The target is a CENP-V/GFA domain-containing protein from Vibrio. Its site comprises several strands and an adjoining loop, mixing hydrophobic and charged side chains. The binder is a nanobody, numbered sequentially along its chain. Every structure and outcome here is a model's prediction, untested by experiment.

Target sequence: MANTGKCLCGNVSLTVESVTGEVLACHCQSCRRWASGAFMPFNAGESIALDGVDSIKIHQSSDHGERAFCSNCGSSLYFFYKPDSTYMVSTGLFEDTSSFSLTKQIFTEEKPSFYELS

Starting binder: EVQLVESGGGLVQPGGSLRLSCAASGRISDNYLGGWYRQAPGKGRELVAGIILSNGLKGYADSVKGRFTISRDNAKNTLYLQMNSLRPEDTAVYYCAFKNIYVGDPDGGDYSYWGQGTLVTVSS

A model of the two together, with the target as the first chain:
């Protein structure tokens, strides 16, 4: 289904109710340590569905944020922003990216100079 | 030490329903995945349904989607599995378990809690 993504090894599948298509790029140091580049999620709202939950681990990376990843292959799954109860889902999980558009960049003051997103 | 006691298993005809309960003797941190696993004779143990305690997210094995529902009560001491439209291939010993899924948690470590199991037999 177009609303379902999977991790690199296939152990975890993640389904969203709708894909808004609006992708943001976060350049903060935490996101760059996690993604080796900008972390580029979309906002999936307050509810997602997961298959393969036995292969999921969570790292609480700050008081406000948790990063879920596949324990078998390491794929990033989502960043959960606790204050808004919002799942920021990794676009890399999805095969069909035709509806995705980069619409926002944040923490650009932390972006290293060696790359540009236009 | 937390002990887990499963109940609600039994013999049921195909198409029937059962509700499994897992009572924990003490507090379980929200850093845990609460899960139901099953093991059929001669087979490995497989995750059937899980719920992430910190946020309520649920996941199901493909073989049980739409038929089984995992839940817990607000007191956080009891985990349930509602099993509808049961099939002979659902016959197994069902175990409840809690598994710490937060990496680097100094209070939780890599601890897992497992129940003794409850037998479900689906036979025509």
């Amino acid at each position: 289904m177009a609303n379902t993504g999977k991790c690199l090894c296939g152990n975890v599948s993640l389904t969203v109710e709708s894909v808004t298509g609006e992708v943001l790029a976060c350049h903060c140091q935490s996101c760059r340590r996690w993604a080796s580049g900008a972390f580029m999620p979309f906002n999936a709202g307050e509810s997602i569905a997961l298959d393969g939950v036995d292969s999921i681990k969570i790292h609480q990376s700050s008081d406000h944020g948790e990063r879920a990843f596949c324990s078998n292959c390491g794929s990033s799954l989502y960043f959960f922003y606790k204050p808004d109860s919002t799942y920021m889902v990794s676009t890399g999980l999805f095969e069909d990216t035709s509806s995705f558009s980069l619409t926002k960049q944040i923490f650009t003051e932390e972006k290293p100079s060696f790359y540009e997103l236009s | 030490e937390v002990q887990l006691v499963e109940s609600g298993g039994g013999l049921v005809q195909p198409g029937g329903s059962l509700r499994l309960s897992c009572a924990a003797s003490g507090r379980i941190s929200d850093n845990y995945l609460g899960g139901w696993y099953r093991q059929a004779p001669g087979k490995g143990r497989e995750l059937v349904a899980g719920i992430i305690l910190s946020n309520g997210l649920k996941g199901y094995a493909d073989s049980v989607k739409g038929r089984f529902t995992i839940s817990r009560d607000n007191a956080k001491n009891t985990l349930y599995l509602q099993m509808n439209s049961l099939r002979p291939e659902d016959t197994a010993v069902y175990y409840c378990a809690f598994k710490n899924i937060y990496v680097g948690d100094p209070d939780g470590g890599d601890y897992s809690y497992w129940g003794q199991g409850t037998l479900v037999t689906v036979s025509s």

Each round mutates the binder, working from the running best, which is initially the starting design.

Do L57A and I101F together leave predicted binding better or worse than the running best? Far worse. In CDR2, L57 packs against target I48, L50 and Y87; in CDR3, I101 touches target I58 and pairs backbones with it. The variant has no reliable pose. Alanine may leave a hollow, or phenylalanine may crowd its neighbours.

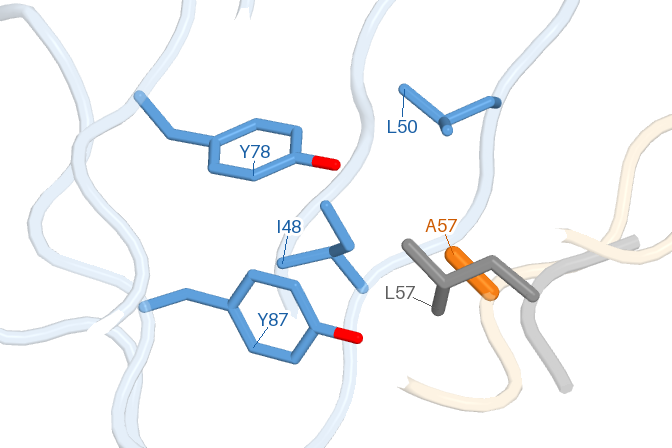
L57A beside target I48, L50, Y78 and Y87, with the old side chain gray, the new one orange and target residues blue. Here and below, any dashes link polar atoms that lie close in one sampled model; the text counts only contacts that most of the models share.

Is the G59Y, V103P variant predicted to strengthen or weaken binding? To weaken it greatly, leaving its placement uncertain. CDR2's G59 only grazes target L50 and V53, while CDR3's V103 packs against target K57 and H59 and hydrogen-bonds to the I58 backbone. Proline cannot donate a backbone hydrogen bond, though tyrosine's bulk could also be responsible.

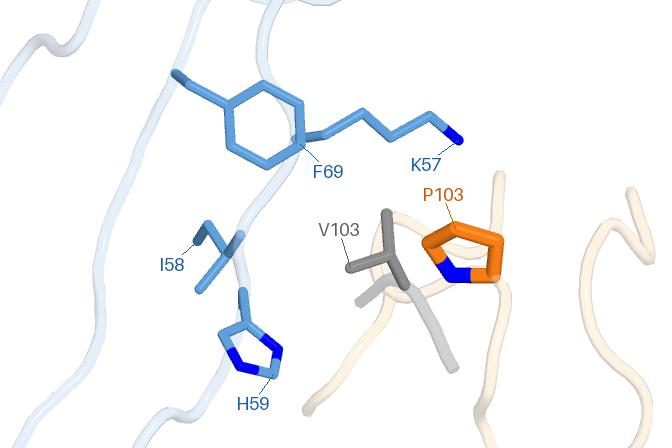
V103P, laid onto the earlier design's pose, with target K57, I58, H59 and F69.

If we introduced L33I, should we expect the binder to improve? No, expect a steep decline. L33, in CDR1, rests on target V53, and with isoleucine the model cannot settle on a complex. Both residues are hydrophobic and equal in size, so branching nearer the backbone may be what fits badly.

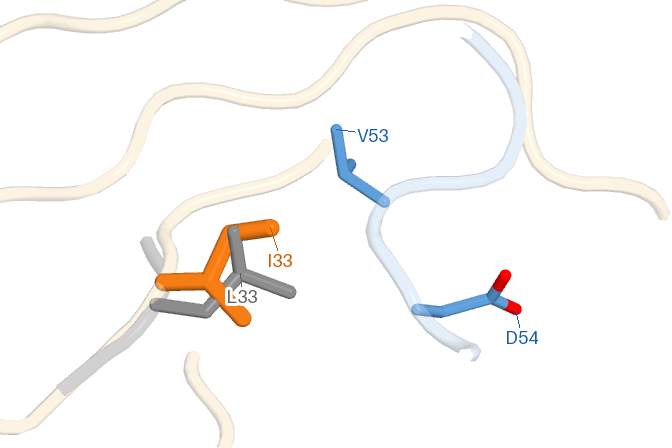
L33I near target V53 and D54.

Does Y102F sacrifice predicted binding strength? No, strength is about preserved. CDR3's Y102 packs against target I58 and E66 and hydrogen-bonds to E66. Phenylalanine loses that bond but keeps the packing and adds target Q60, suggesting that the hydroxyl is dispensable. The running best stays unchanged.

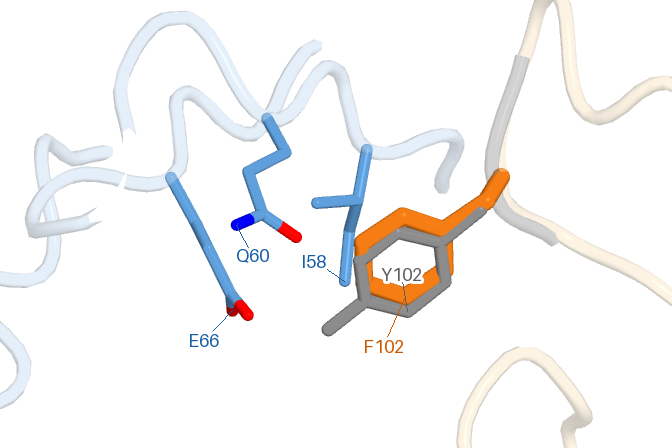
Y102F with target I58, Q60 and E66.

Would G59E with K99H hurt the binder's modelled grip? Yes, it would weaken, with no dependable pose. CDR3's K99 forms a salt bridge with target D54, which a mostly neutral histidine is unlikely to maintain. Glutamate at 59 also brings charge toward the target's hydrophobic L50 and V53. Either could matter.

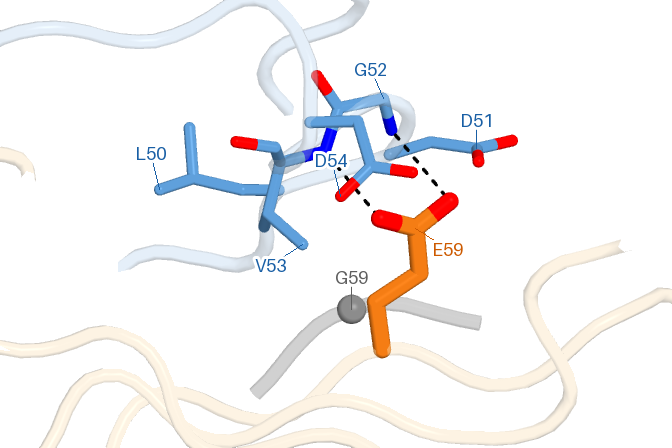
G59E beside the target stretch from L50 to D54.

Tell me whether S54R makes predicted binding better or worse. Neither; it looks about equal, and the mutation is not kept. CDR2's S54 has no steady contact. Arginine hydrogen-bonds to target Q60 and forms a salt bridge with E66, but approaches the positive K82. At target D54, binder L33 gains packing while Y37 loses a hydrogen bond and K99 its salt bridge. Gains and losses seem to cancel.

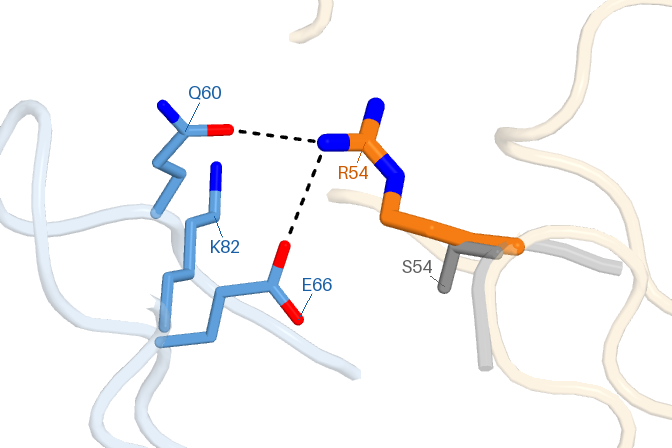
S54R with target Q60, E66 and K82.

Is the I52L, I101E variant predicted to strengthen or weaken binding? To weaken it severely. CDR2's I52 brushes target L50 and I58, and I101 packs on that same I58. No trustworthy pose emerges. Charge against a hydrophobic residue is plausibly costly, but the reshaping at 52 may contribute.

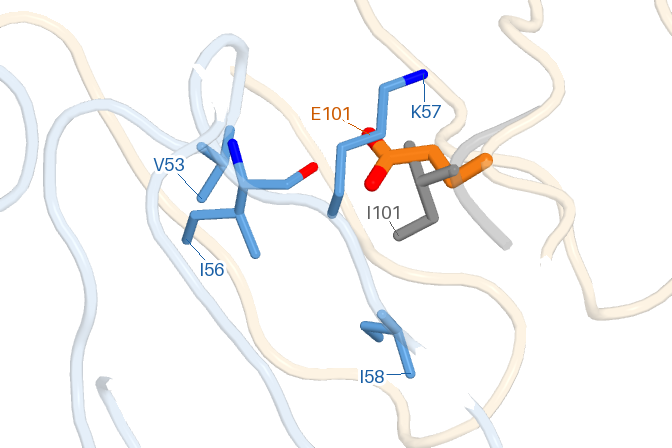
I101E, laid onto the earlier design's pose, with target V53, I56, K57 and I58.

If we introduced K58L and Y102L, should we expect improvement? No, expect a decline, with the docking left unresolved. CDR2's K58 makes only glancing contact with target L50. Leucine at 102 lacks the flat ring that lies against target I58 and E66, although the two mutations' effects cannot be separated.

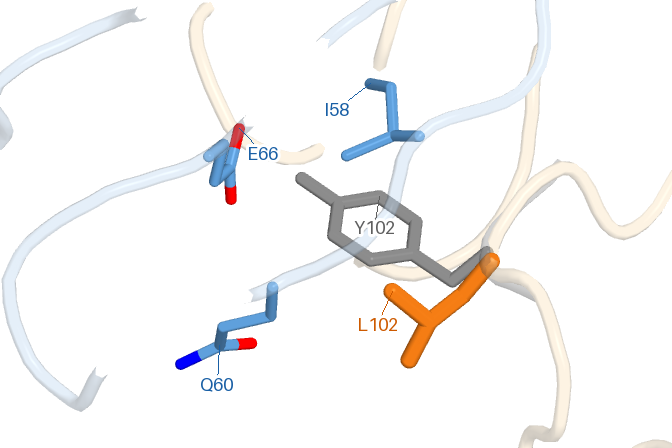
Y102L near target I58, Q60 and E66.

Does N55D with Y102S sacrifice predicted strength? Yes, a great deal, and no convincing pose remains. CDR2's N55 hydrogen-bonds to target Y87. Aspartate adds negative charge to a site already containing the target's acidic E66, while serine removes the ring that covers target I58. Both are possible causes.

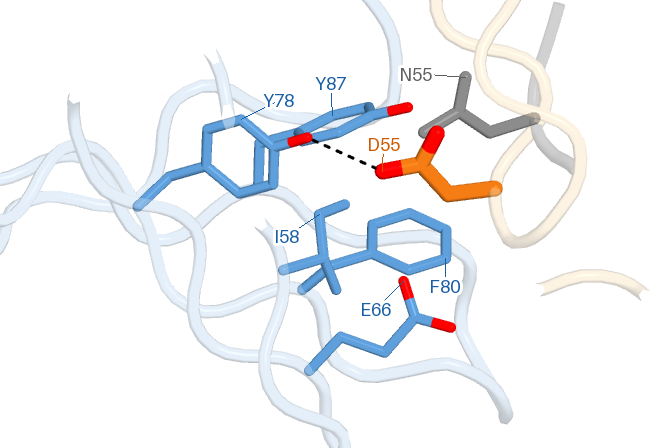
N55D among target I58, E66, Y78, F80 and Y87.

Would I101Y hurt the modelled grip? Yes, badly. Isoleucine combines packing and backbone pairing at target I58, whereas the tyrosine variant cannot be placed reliably. Together with the earlier pairs containing phenylalanine or glutamate here, this single mutation suggests a position suited to a compact hydrophobic side chain.

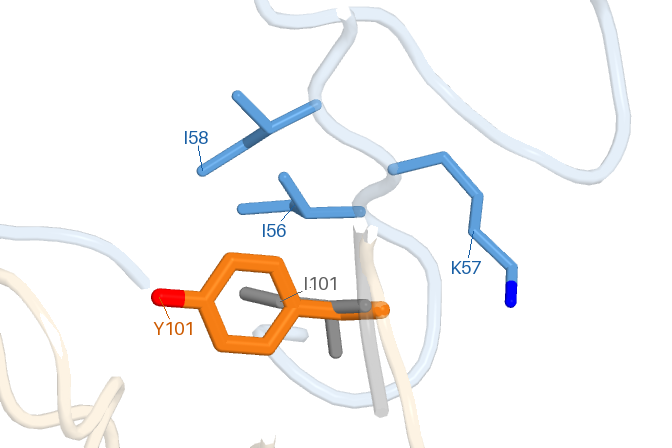
I101Y beside target I56, K57 and I58.

Do L53Y and Y102F leave predicted binding better or worse? Neither; it looks about equal, so they are set aside. Position 53 in CDR2 makes no lasting contact as leucine or tyrosine, which probably explains its tolerance. F102 again gives up the hydrogen bond to target E66 and adds packing on Q60.

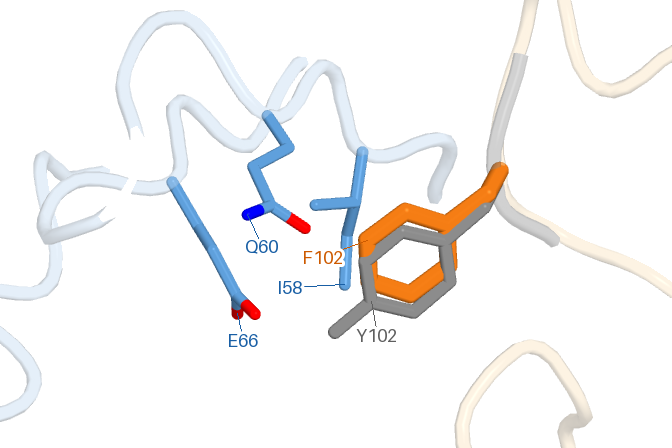
Y102F against target I58, Q60 and E66.

Is the I52T, Y102F variant predicted to strengthen or weaken binding? To weaken it, leaving the pose in doubt. Y102F alone changes little, which points to I52T. Although I52 only skims target L50 and I58, a smaller, polar threonine may suit those hydrophobic neighbours poorly.

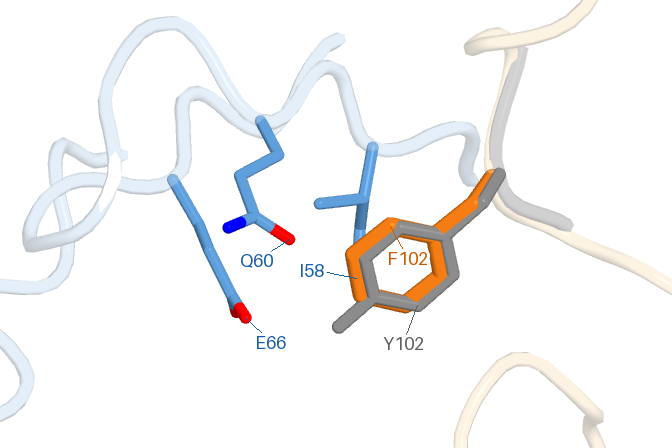
Y102F near target I58, Q60 and E66.

If we introduced Y102H and V103R, should we expect improvement? No, expect a sharp decline and no clear binding position. Histidine offers target I58 a smaller, more polar ring, and arginine puts positive charge where valine packs on the target's positive K57. Either mismatch could explain the loss.

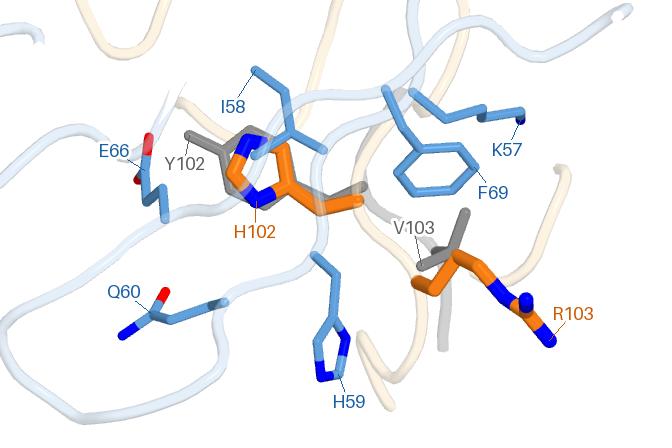
V103R and Y102H with target K57, I58, H59, Q60 and E66.

Does S54H with V103S sacrifice predicted strength? Yes, and the modelled arrangement becomes unreliable. S54 has no stable contact to lose, whereas serine at 103 offers less surface to target K57 and H59 than valine. Lost packing is a reasonable guess, though histidine may play a part.

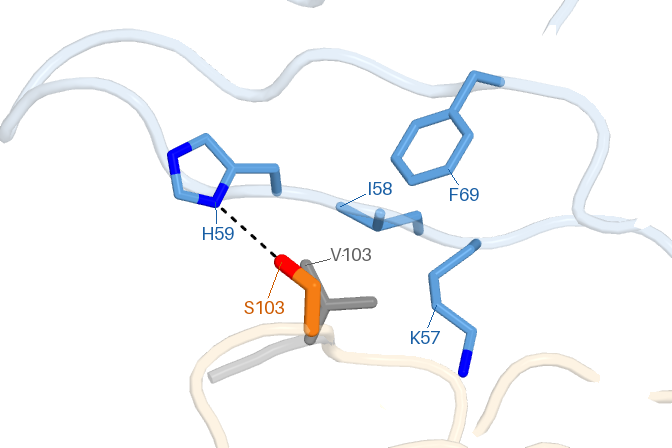
V103S beside target K57, I58, H59 and F69.

Would S54Q with L57G hurt the modelled grip? Yes, it would weaken, without a well-defined pose. Glycine removes the side chain that fills the space by target I48, L50 and Y87. Since the otherwise idle position 54 tolerates arginine, L57G is the likelier cause, though it is not tested alone.

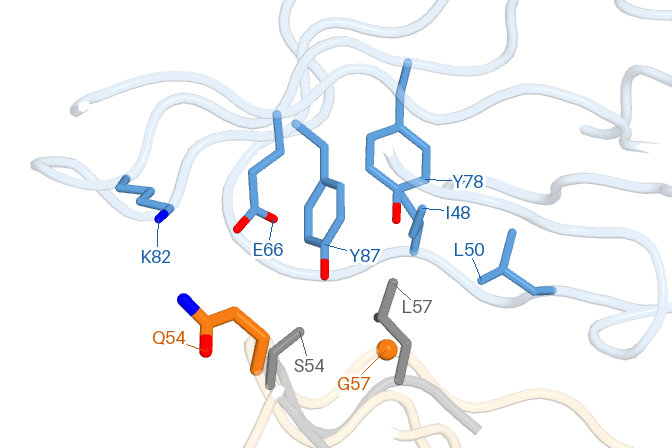
L57G and S54Q with target I48, L50, E66, Y78, K82 and Y87.

Tell me whether G104D makes predicted binding better or worse. Better, and it becomes the running best. CDR3's G104 has no steady contact, but aspartate packs against target H59 and hydrogen-bonds to both H59 and the Q60 backbone. Binder D110 gains a salt bridge with target K57, and binder L33 gains packing on target D54. These apparently outweigh the loss of Y37's hydrogen bond and K99's salt bridge to target D54, and of N100's backbone bond to target K57.

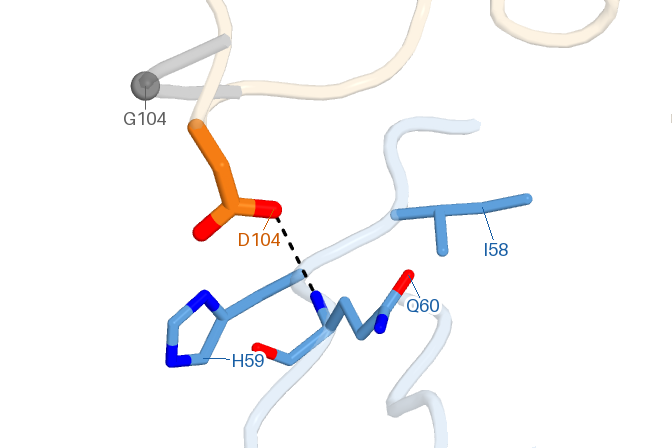
G104D with target I58, H59 and Q60.

Is adding N55G and Y102F predicted to strengthen or weaken binding? To strengthen it greatly; both join G104D in the running best. G55 takes over N55's hydrogen bond to target Y87 using its backbone, and F102 trades the hydrogen bond to target E66 for packing on Q60. Binder I52 now packs against target V53 and I56, and binder S54 hydrogen-bonds to target E66. Glycine may let CDR2 settle closer. Y102F's earlier neutrality supports that reading, but neither mutation is tested alone alongside G104D.

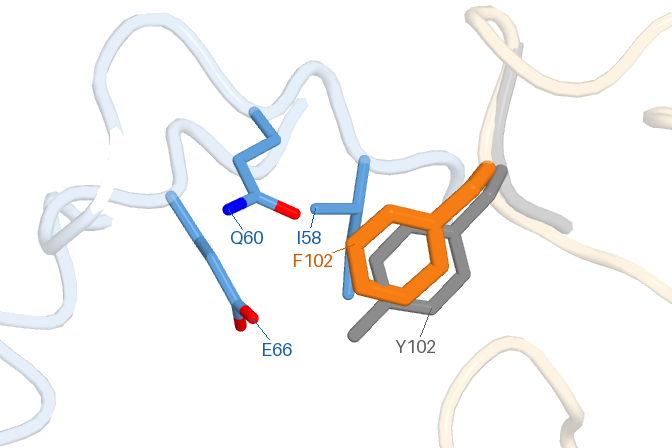
Y102F beside target I58, Q60 and E66.

If we introduced G59A, should we expect improvement? No, expect no meaningful change, so glycine stays. Alanine turns a faint touch on target L50 and V53 into packing, and framework Y37 replaces framework L47 against target D54. However, binder I52 loses target I56, and binder K58 loses its backbone pairing with target L50, perhaps offsetting the gain.

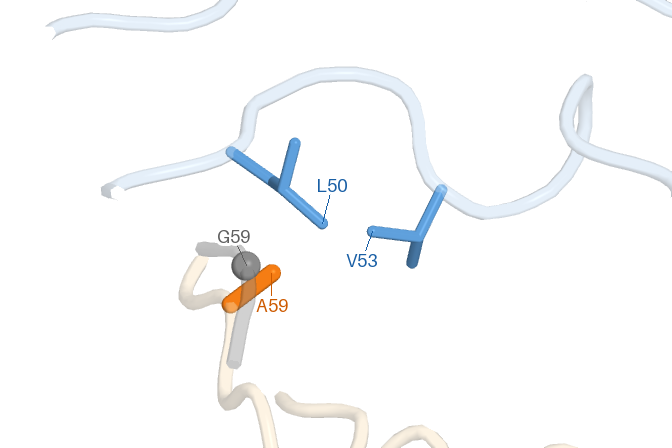
G59A near target L50 and V53.

The best design overall carries N55G, Y102F and G104D. It has a confidently modelled interface and is predicted to bind far better than the start.

Final binder: EVQLVESGGGLVQPGGSLRLSCAASGRISDNYLGGWYRQAPGKGRELVAGIILSGGLKGYADSVKGRFTISRDNAKNTLYLQMNSLRPEDTAVYYCAFKNIFVDDPDGGDYSYWGQGTLVTVSS

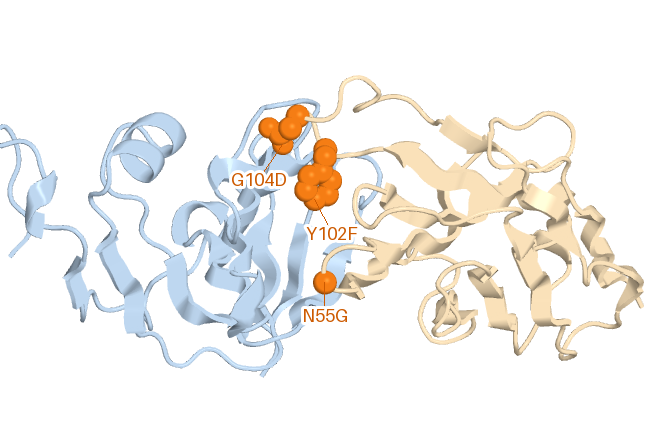
The whole final complex, with the target pale blue, the binder pale orange and side chains that differ from the start as orange spheres.

The predictions favor a binder that pairs backbones with the target's strands, through K58 at target L50 and through I101 and V103 at target I58, with well-fitted hydrophobic side chains around them. They favor leucine at 33 against target V53, isoleucine at 52 against target V53 and I56, leucine at 57 against target I48, L50 and Y87, and compact branched residues at 101 and 103. Phenylalanine or tyrosine at 102 covers target I58 and E66. Aspartate at 104 engages target H59 and Q60, while glycine at 55, in combination with F102, reaches target Y87 through its backbone. Positions 53 and 54 allow some variation, and 59 accepts alanine.

The clearest things to avoid are isoleucine at 33, tyrosine at 101 and probably threonine at 52. Evidence from paired mutations also argues, less firmly, against shrinking L57, putting large residues at 59, replacing the six-membered ring at 102, or placing proline or polar residues at 103.